# Substitutions in a nanobody against dihydroorotate dehydrogenase

The target, annotated as dihydroorotate dehydrogenase from Gammaproteobacteria: MYHLIYCTCPDQETAERIARQLISDKLAACVNILPGVSSIYEWQGQIEIAQEHLLLIKSQESLYATIETAIKALHPYQLPEIIAVAIERGSAEYLKWIDSCLSTD

The starting nanobody, numbered sequentially rather than by an antibody scheme: DVQLVESGGGLVQAGGSLRLSCAASGFTFSDFNMYWGRQAPGKGREWVSGILNDGSYAAYASSVKGRFTISRDNAKNTLYLQMNNLKPEDTALYYCARPSDGPRGGIYWGQGTQVTVSS

This is the structural model for those sequences.
Amino acid sequence: MYHLIYCTCPDQETAERIARQLISDKLAACVNILPGVSSIYEWQGQIEIAQEHLLLIKSQESLYATIETAIKALHPYQLPEIIAVAIERGSAEYLKWIDSCLSTD
Amino acid sequence: DVQLVESGGGLVQAGGSLRLSCAASGFTFSDFNMYWGRQAPGKGREWVSGILNDGSYAAYASSVKGRFTISRDNAKNTLYLQMNNLKPEDTALYYCARPSDGPRGGIYWGQGTQVTVSS
């Protein structure tokens, strides 16, 4: 039902732009922005390191497709990292607050 | 070789309209999301609008929402920005951009087209 959605960005300005858009469109209740993320991956046979920011987006399953679409239109990467995990448990009061922040459409 | 060439800028009075075009070549245009950015004199670059590769969804900066419309024609490899009700604060160099391939890759940008809105 509730989702925690991960998305990485190249810098703070991008992370804030995405976060503000999601909040103002009532697609997310809260977005945490974690700086200082080192992303390590293989590219063209070489291990690469990039410095990024991580968005932790609190929302729900029914809005995931809309969130993904919105992020793709804002994101400077053609293939941005956008993945979701289900929130198995949370405090009832916090989860209810998430519901109160989100669009019904 | 990726090339993005903007056109359609100019001088216009406040309240007027302009339509910008961006001709794309050197990549499969229909595979890429695209966006418009702008840079006002003495300021940093600002994201203006973006559109998905198939045109199914578009997003806008709050400062232009309701006044600007991004669109694309994948058959013509062209990105557009319709700008209505222009304001002096919209004065900037406008450029189109193709997203990077990943965190290490650079964003590909055009040289830009100047838009100047007189009061």

All structures and outcomes here were computed, not measured, and may not reflect real binding.

Trial 1. Introduced into the starting binder, Tyr35 to Met in CDR1 and Gly50 to Tyr in CDR2 produced a large loss in predicted binding. Tyr35 had grazed the target's His75 and Pro76, and Gly50 its Ala73. The variant could not be placed reliably, so neither substitution could be singled out, and the starting design remained the parent.

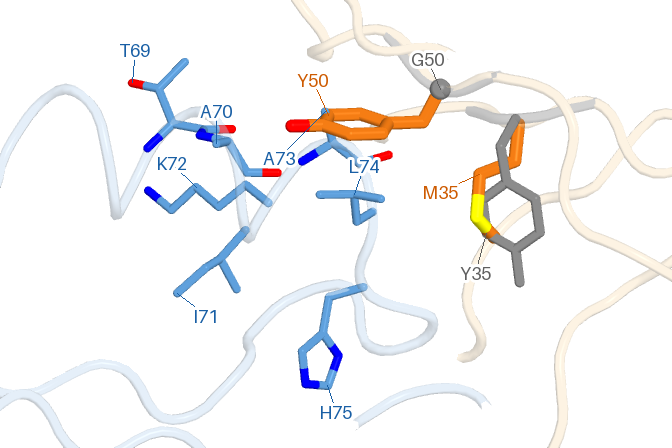
Tyr35 to Met and Gly50 to Tyr overlaid on the parent's pose, with old side chains gray, new ones orange and target residues Thr69 through His75 blue. Dashes in these pictures mark polar contacts in a single prediction; the discussion ignores those that don't recur across predictions.

Trial 2. The Tyr35 to Phe variant was predicted to be a stronger binder than the parent. The ring stayed in light contact with target Pro76 and no longer reached His75. No new contact explained the gain, though the site may suit a ring without a polar hydroxyl. Phe35 was carried forward.

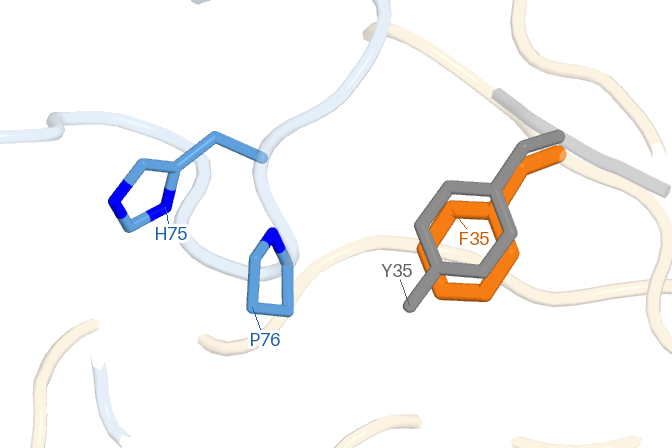
Tyr35 to Phe beside target His75 and Pro76.

Trial 3. Against the target, the Arg104 to Tyr variant performed far worse than the parent in the model. This CDR3 arginine had formed a salt bridge with target Glu48 and a backbone hydrogen bond to Tyr41. Tyrosine made neither, lying instead against the target's Ser39, Tyr41, Glu52 and Tyr77. A neutral ring was probably a poor replacement for a flexible, positive side chain near acidic residues.

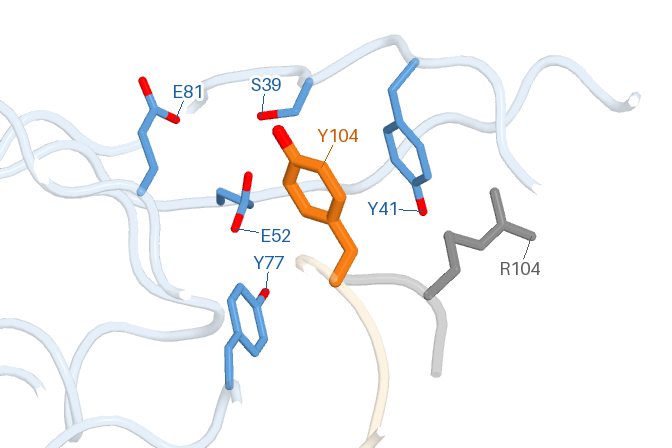
Arg104 to Tyr near target Tyr41, Glu52 and Tyr77, with the parent overlaid on the new pose.

Trial 4. Once the binder acquired Phe35 to Trp, the complex was expected to be less stable. Where phenylalanine had only brushed target Pro76, tryptophan pressed against Leu74, His75 and Pro76 and hydrogen-bonded to the backbone of Ala73. These added contacts did not explain the loss, although the larger ring may have crowded the site.

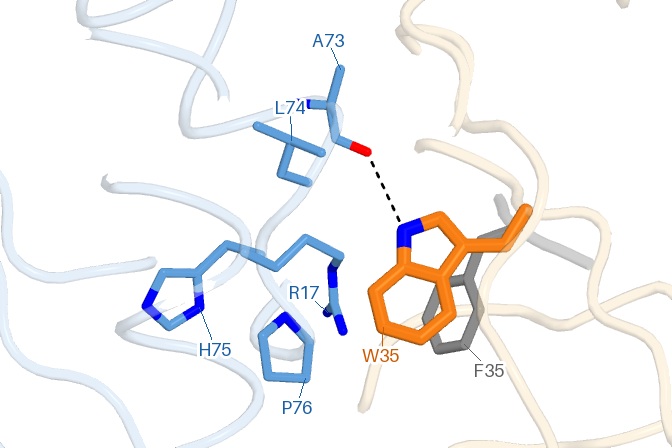
Phe35 to Trp with target Arg17 and Ala73 through Pro76.

Trial 5. Made together in the parent's CDR3, Asp101 to Gly and Pro103 to Tyr reduced predicted binding. Position 101 stayed at the fringe, near target Trp43. Proline had rested on the target's Tyr41, Glu52 and Tyr77, whereas tyrosine leaned on Trp43, and binder Ser100 lost its backbone pairing with target Pro76 and Gln78. Either adding glycine or removing proline could have loosened the loop.

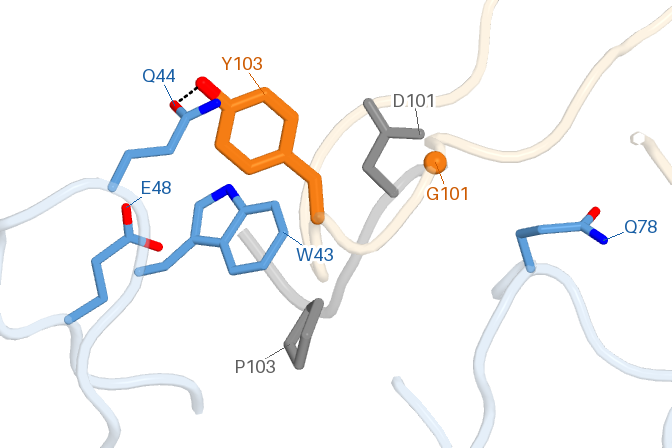
Asp101 to Gly and Pro103 to Tyr near target Trp43 and Gln78, with the parent overlaid on the new pose.

Trial 6. The variant with Ser100 to Val and Gly102 to Lys was modelled as a stronger binder than the parent. Valine gave up serine's hydrogen bonds to target Pro76 and Gln78. Glycine had hardly met the target, but lysine lay against its Trp43 and formed a salt bridge with Glu48, while binder Arg104 gained a bridge to target Glu81. Better charge pairing plausibly outweighed the lost bonds, though neither substitution was tested alone. Both were kept.

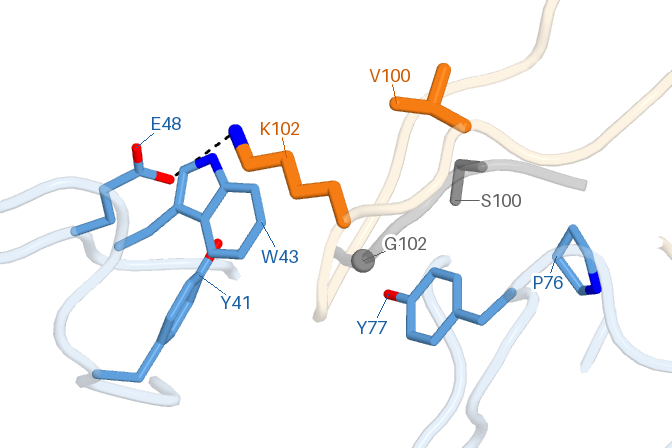
Ser100 to Val and Gly102 to Lys with target Trp43, Glu48, Pro76 and Tyr77.

Trial 7. The Arg104 to Met variant was predicted to perform worse than this new parent. Methionine preserved the packing against target Ser39, Tyr41, Ala50, Glu52 and Tyr77, but lost the salt bridges to Glu52 and Glu81 and a hydrogen bond to Thr8. Filling the space was apparently not enough without arginine's charged tip.

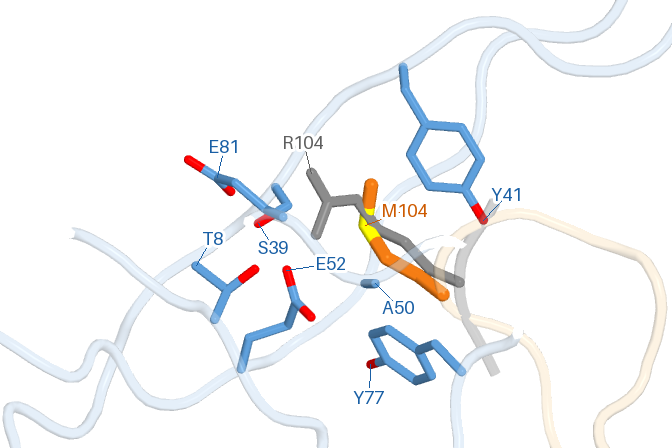
Arg104 to Met among target Thr8, Tyr41, Glu52 and Glu81.

Trial 8. With Ala59 to Tyr and Pro99 to Ser in the binder, the computed complex was much less stable. In CDR2, alanine had touched only target Leu74, while tyrosine also reached Gln21, Ala70 and Ala73 and hydrogen-bonded to Asp25. In CDR3, serine traded proline's contact with target Pro76 for a hydrogen bond to Gln78. The contacts left the loss unexplained; extra bulk at 59 or lost rigidity at 99 might have been responsible.

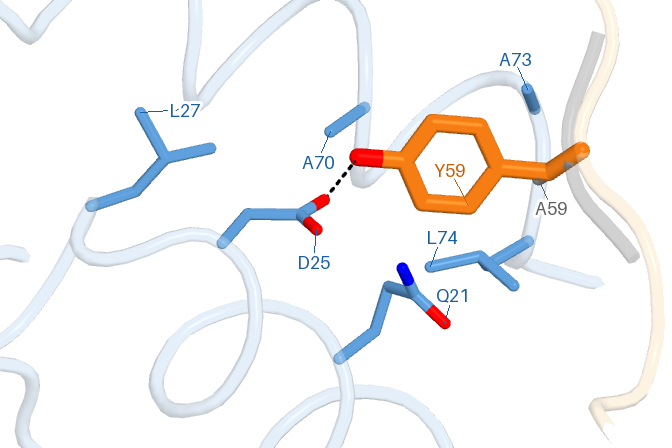
Ala59 to Tyr near target Gln21, Asp25 and Leu74.

Trial 9. Introducing Asn33 to Leu and Gly50 to Leu into the parent caused a steep drop in predicted binding. The backbone of Asn33 had hydrogen-bonded to target Gln78, and Gly50 had sat just within reach of target Ala73. The model found no dependable arrangement for the variant, leaving no new contacts to interpret.

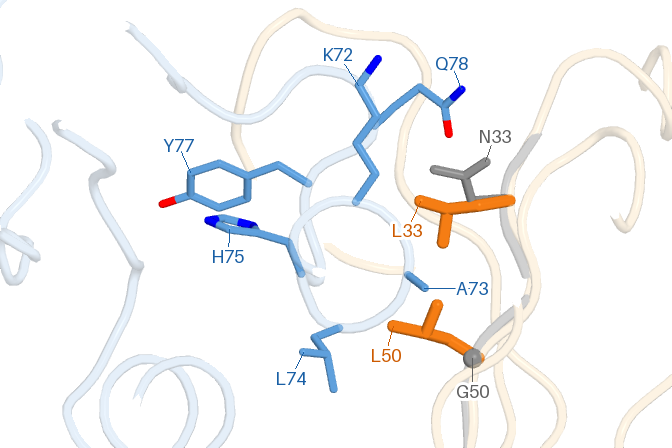
Asn33 to Leu and Gly50 to Leu overlaid on the parent's pose, near target Lys72, Ala73 and Gln78.

Trial 10. The Phe32 to Tyr variant came out as a stronger predicted binder than the parent. Both rings at this CDR1 position rested on target Gln78, and elsewhere binder Lys102 gained packing against target Glu48. The hydroxyl may suit the polar surroundings, but it showed no new hydrogen bond. Tyr32 joined the parent.

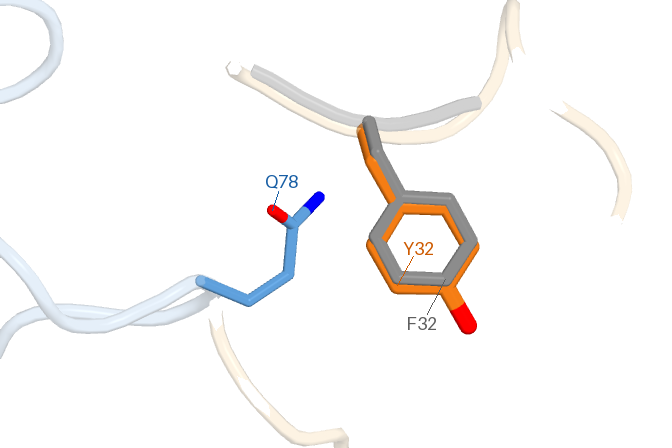
Phe32 to Tyr beside target Gln78.

Trial 11. Against the target, the Lys102 to Asp variant fared worse than the parent in the prediction. Aspartate still touched target Trp43 and added a hydrogen bond to Tyr41, but the salt bridge with Glu48 disappeared. Reversing the charge beside an acidic residue was the likely cost.

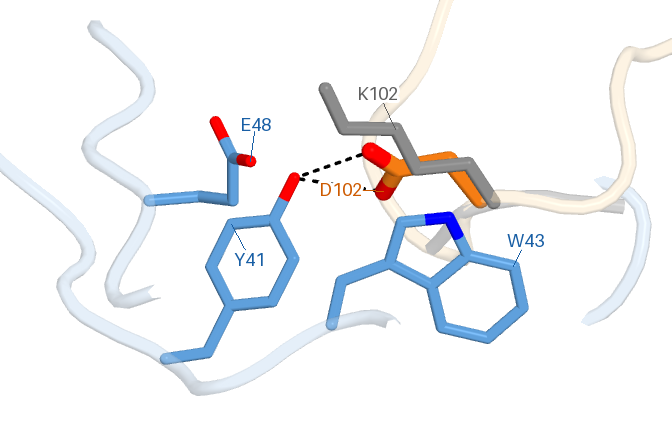
Lys102 to Asp with target Tyr41, Trp43 and Glu48.

Trial 12. When the binder took on Arg104 to Phe, the modelled complex became far less stable. Phenylalanine packed against the same residues as arginine but could not form salt bridges with target Glu52 and Glu81. As with tyrosine, the loss was large, suggesting that a rigid ring added a penalty beyond the missing charge.

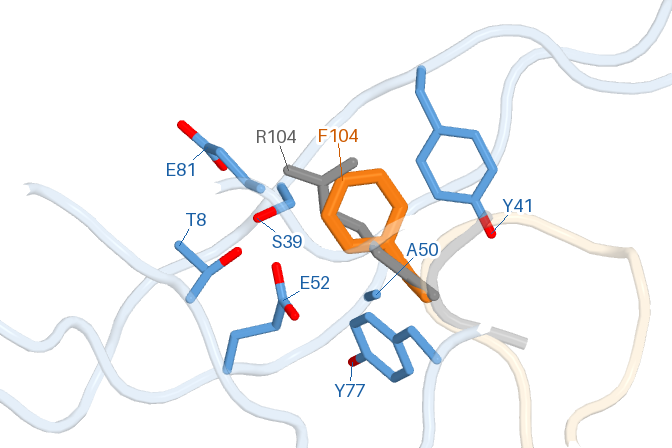
Arg104 to Phe among target Tyr41, Glu52, Tyr77 and Glu81.

Trial 13. Placed in the parent, Pro103 to Leu produced a large loss in computed binding. Leucine kept contact with target Tyr41 and Trp43 and reached Leu79, but the backbone hydrogen bond to Tyr41 was gone. Neighbouring binder Lys102 also lost its salt bridge to target Glu48. Proline restricts the backbone and probably held the loop in shape for both interactions.

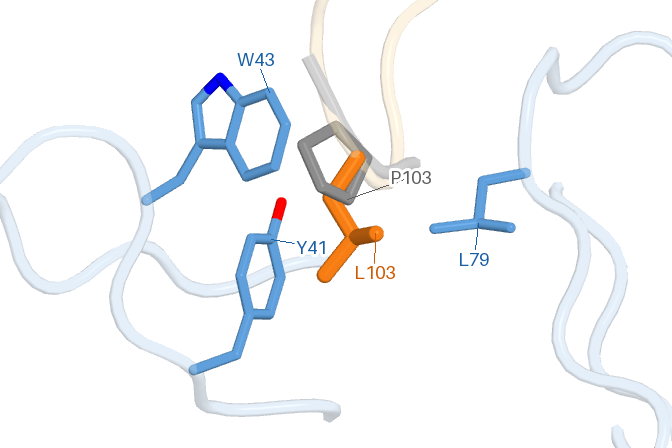
Pro103 to Leu with target Tyr41, Trp43 and Leu79.

Trial 14. The variant carrying Asp31 to Glu and Tyr32 to Phe was predicted to be a weaker binder than the parent. Position 31 kept its backbone hydrogen bond to target Gln78, and the ring at 32 stayed against that residue, but binder Lys102 lost its packing with target Glu48. Undoing trial 10 could account for the decline, so the effect of Glu31 remained unclear.

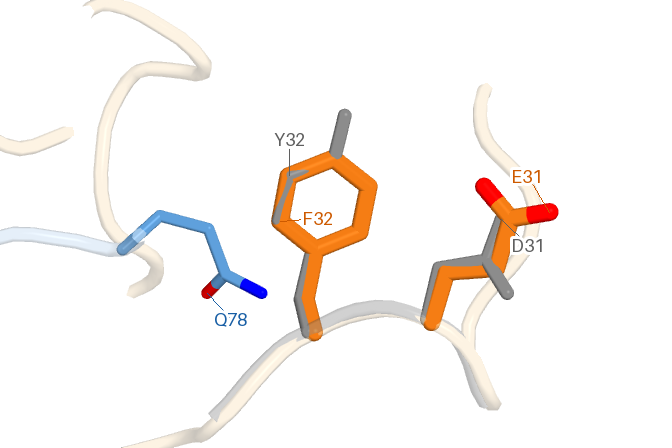
Asp31 to Glu and Tyr32 to Phe beside target Gln78.

Trial 15. In the model, the Tyr57 to Trp variant performed worse than the parent. This CDR2 tyrosine had spanned Thr69, Ala70 and Ala73 on a target helix, and tryptophan lost the contact with Ala73. The bigger ring seemed to fit the helix surface less well.

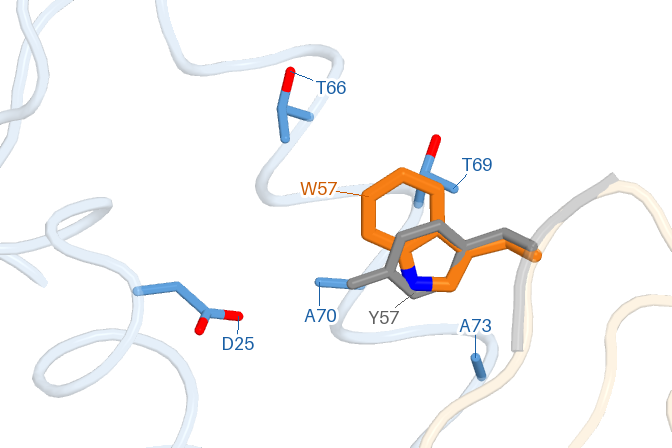
Tyr57 to Trp near target Thr69, Ala70 and Ala73.

Trial 16. With the binder carrying Arg104 to Leu, the complex was expected to be less stable. Leucine retained most of the packing but lost target Ser39 and the salt bridges to Glu52 and Glu81. Like methionine, it cost less than the aromatic rings while again pointing to a need for positive charge.

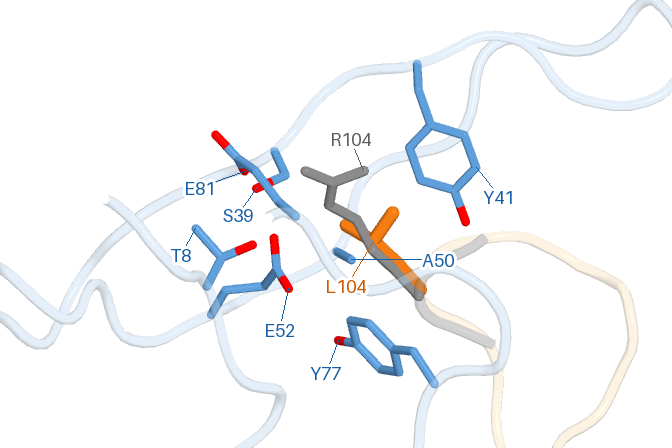
Arg104 to Leu among target Ser39, Glu52 and Glu81.

Trial 17. Introduced alone into the parent, Gly50 to Leu sharply reduced predicted binding. Glycine had only skimmed target Ala73, yet the variant had no reliable placement. This echoed trials 1 and 9, which also enlarged position 50, and suggested that there was little room for a bulky side chain.

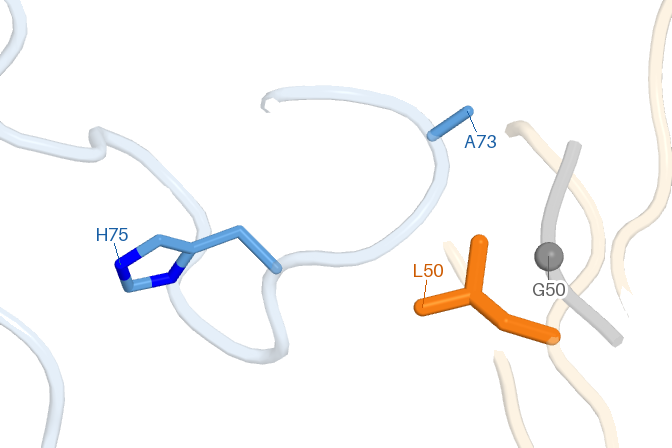
Gly50 to Leu overlaid on the parent's pose, near target Ala73 and His75.

The best design overall was the variant from trial 10, combining Phe32 to Tyr, Tyr35 to Phe, Ser100 to Val and Gly102 to Lys. It ranked far above the start, and its interface was predicted with confidence.

Its sequence: DVQLVESGGGLVQAGGSLRLSCAASGFTFSDYNMFWGRQAPGKGREWVSGILNDGSYAAYASSVKGRFTISRDNAKNTLYLQMNNLKPEDTALYYCARPVDKPRGGIYWGQGTQVTVSS

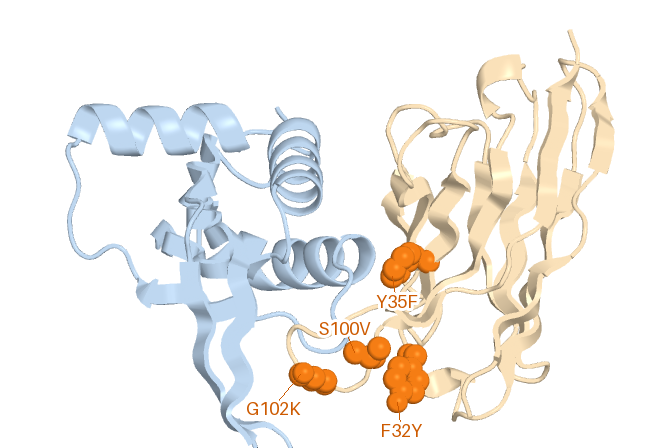
The whole final complex, with the target pale blue, the binder pale orange and side chains that differ from the start as orange spheres.

Against this target, the predictions favor positive charge in CDR3: Lys102 facing target Glu48, and Arg104 facing target Glu52 and Glu81. Between them they favor Pro103, which sits against target Tyr41 and Trp43 and probably shapes the loop.

Around the target's Pro76 to Gln78 loop, the preferred binder offers backbone hydrogen bonds from positions 31 and 33, tyrosine at 32, phenylalanine at 35, and nonpolar packing from Pro99 and Ile107. The binder's Trp47, Leu52, Tyr57 and Ala59 cover the adjacent helical surface, although of these only Tyr57 was tested alone.

The predictions argue against bulk at binder position 50, tryptophan at 35 or 57, aspartate at 102, large replacements for Pro103 and uncharged side chains at 104. They favor matched charge and a close fit over simply adding contacts.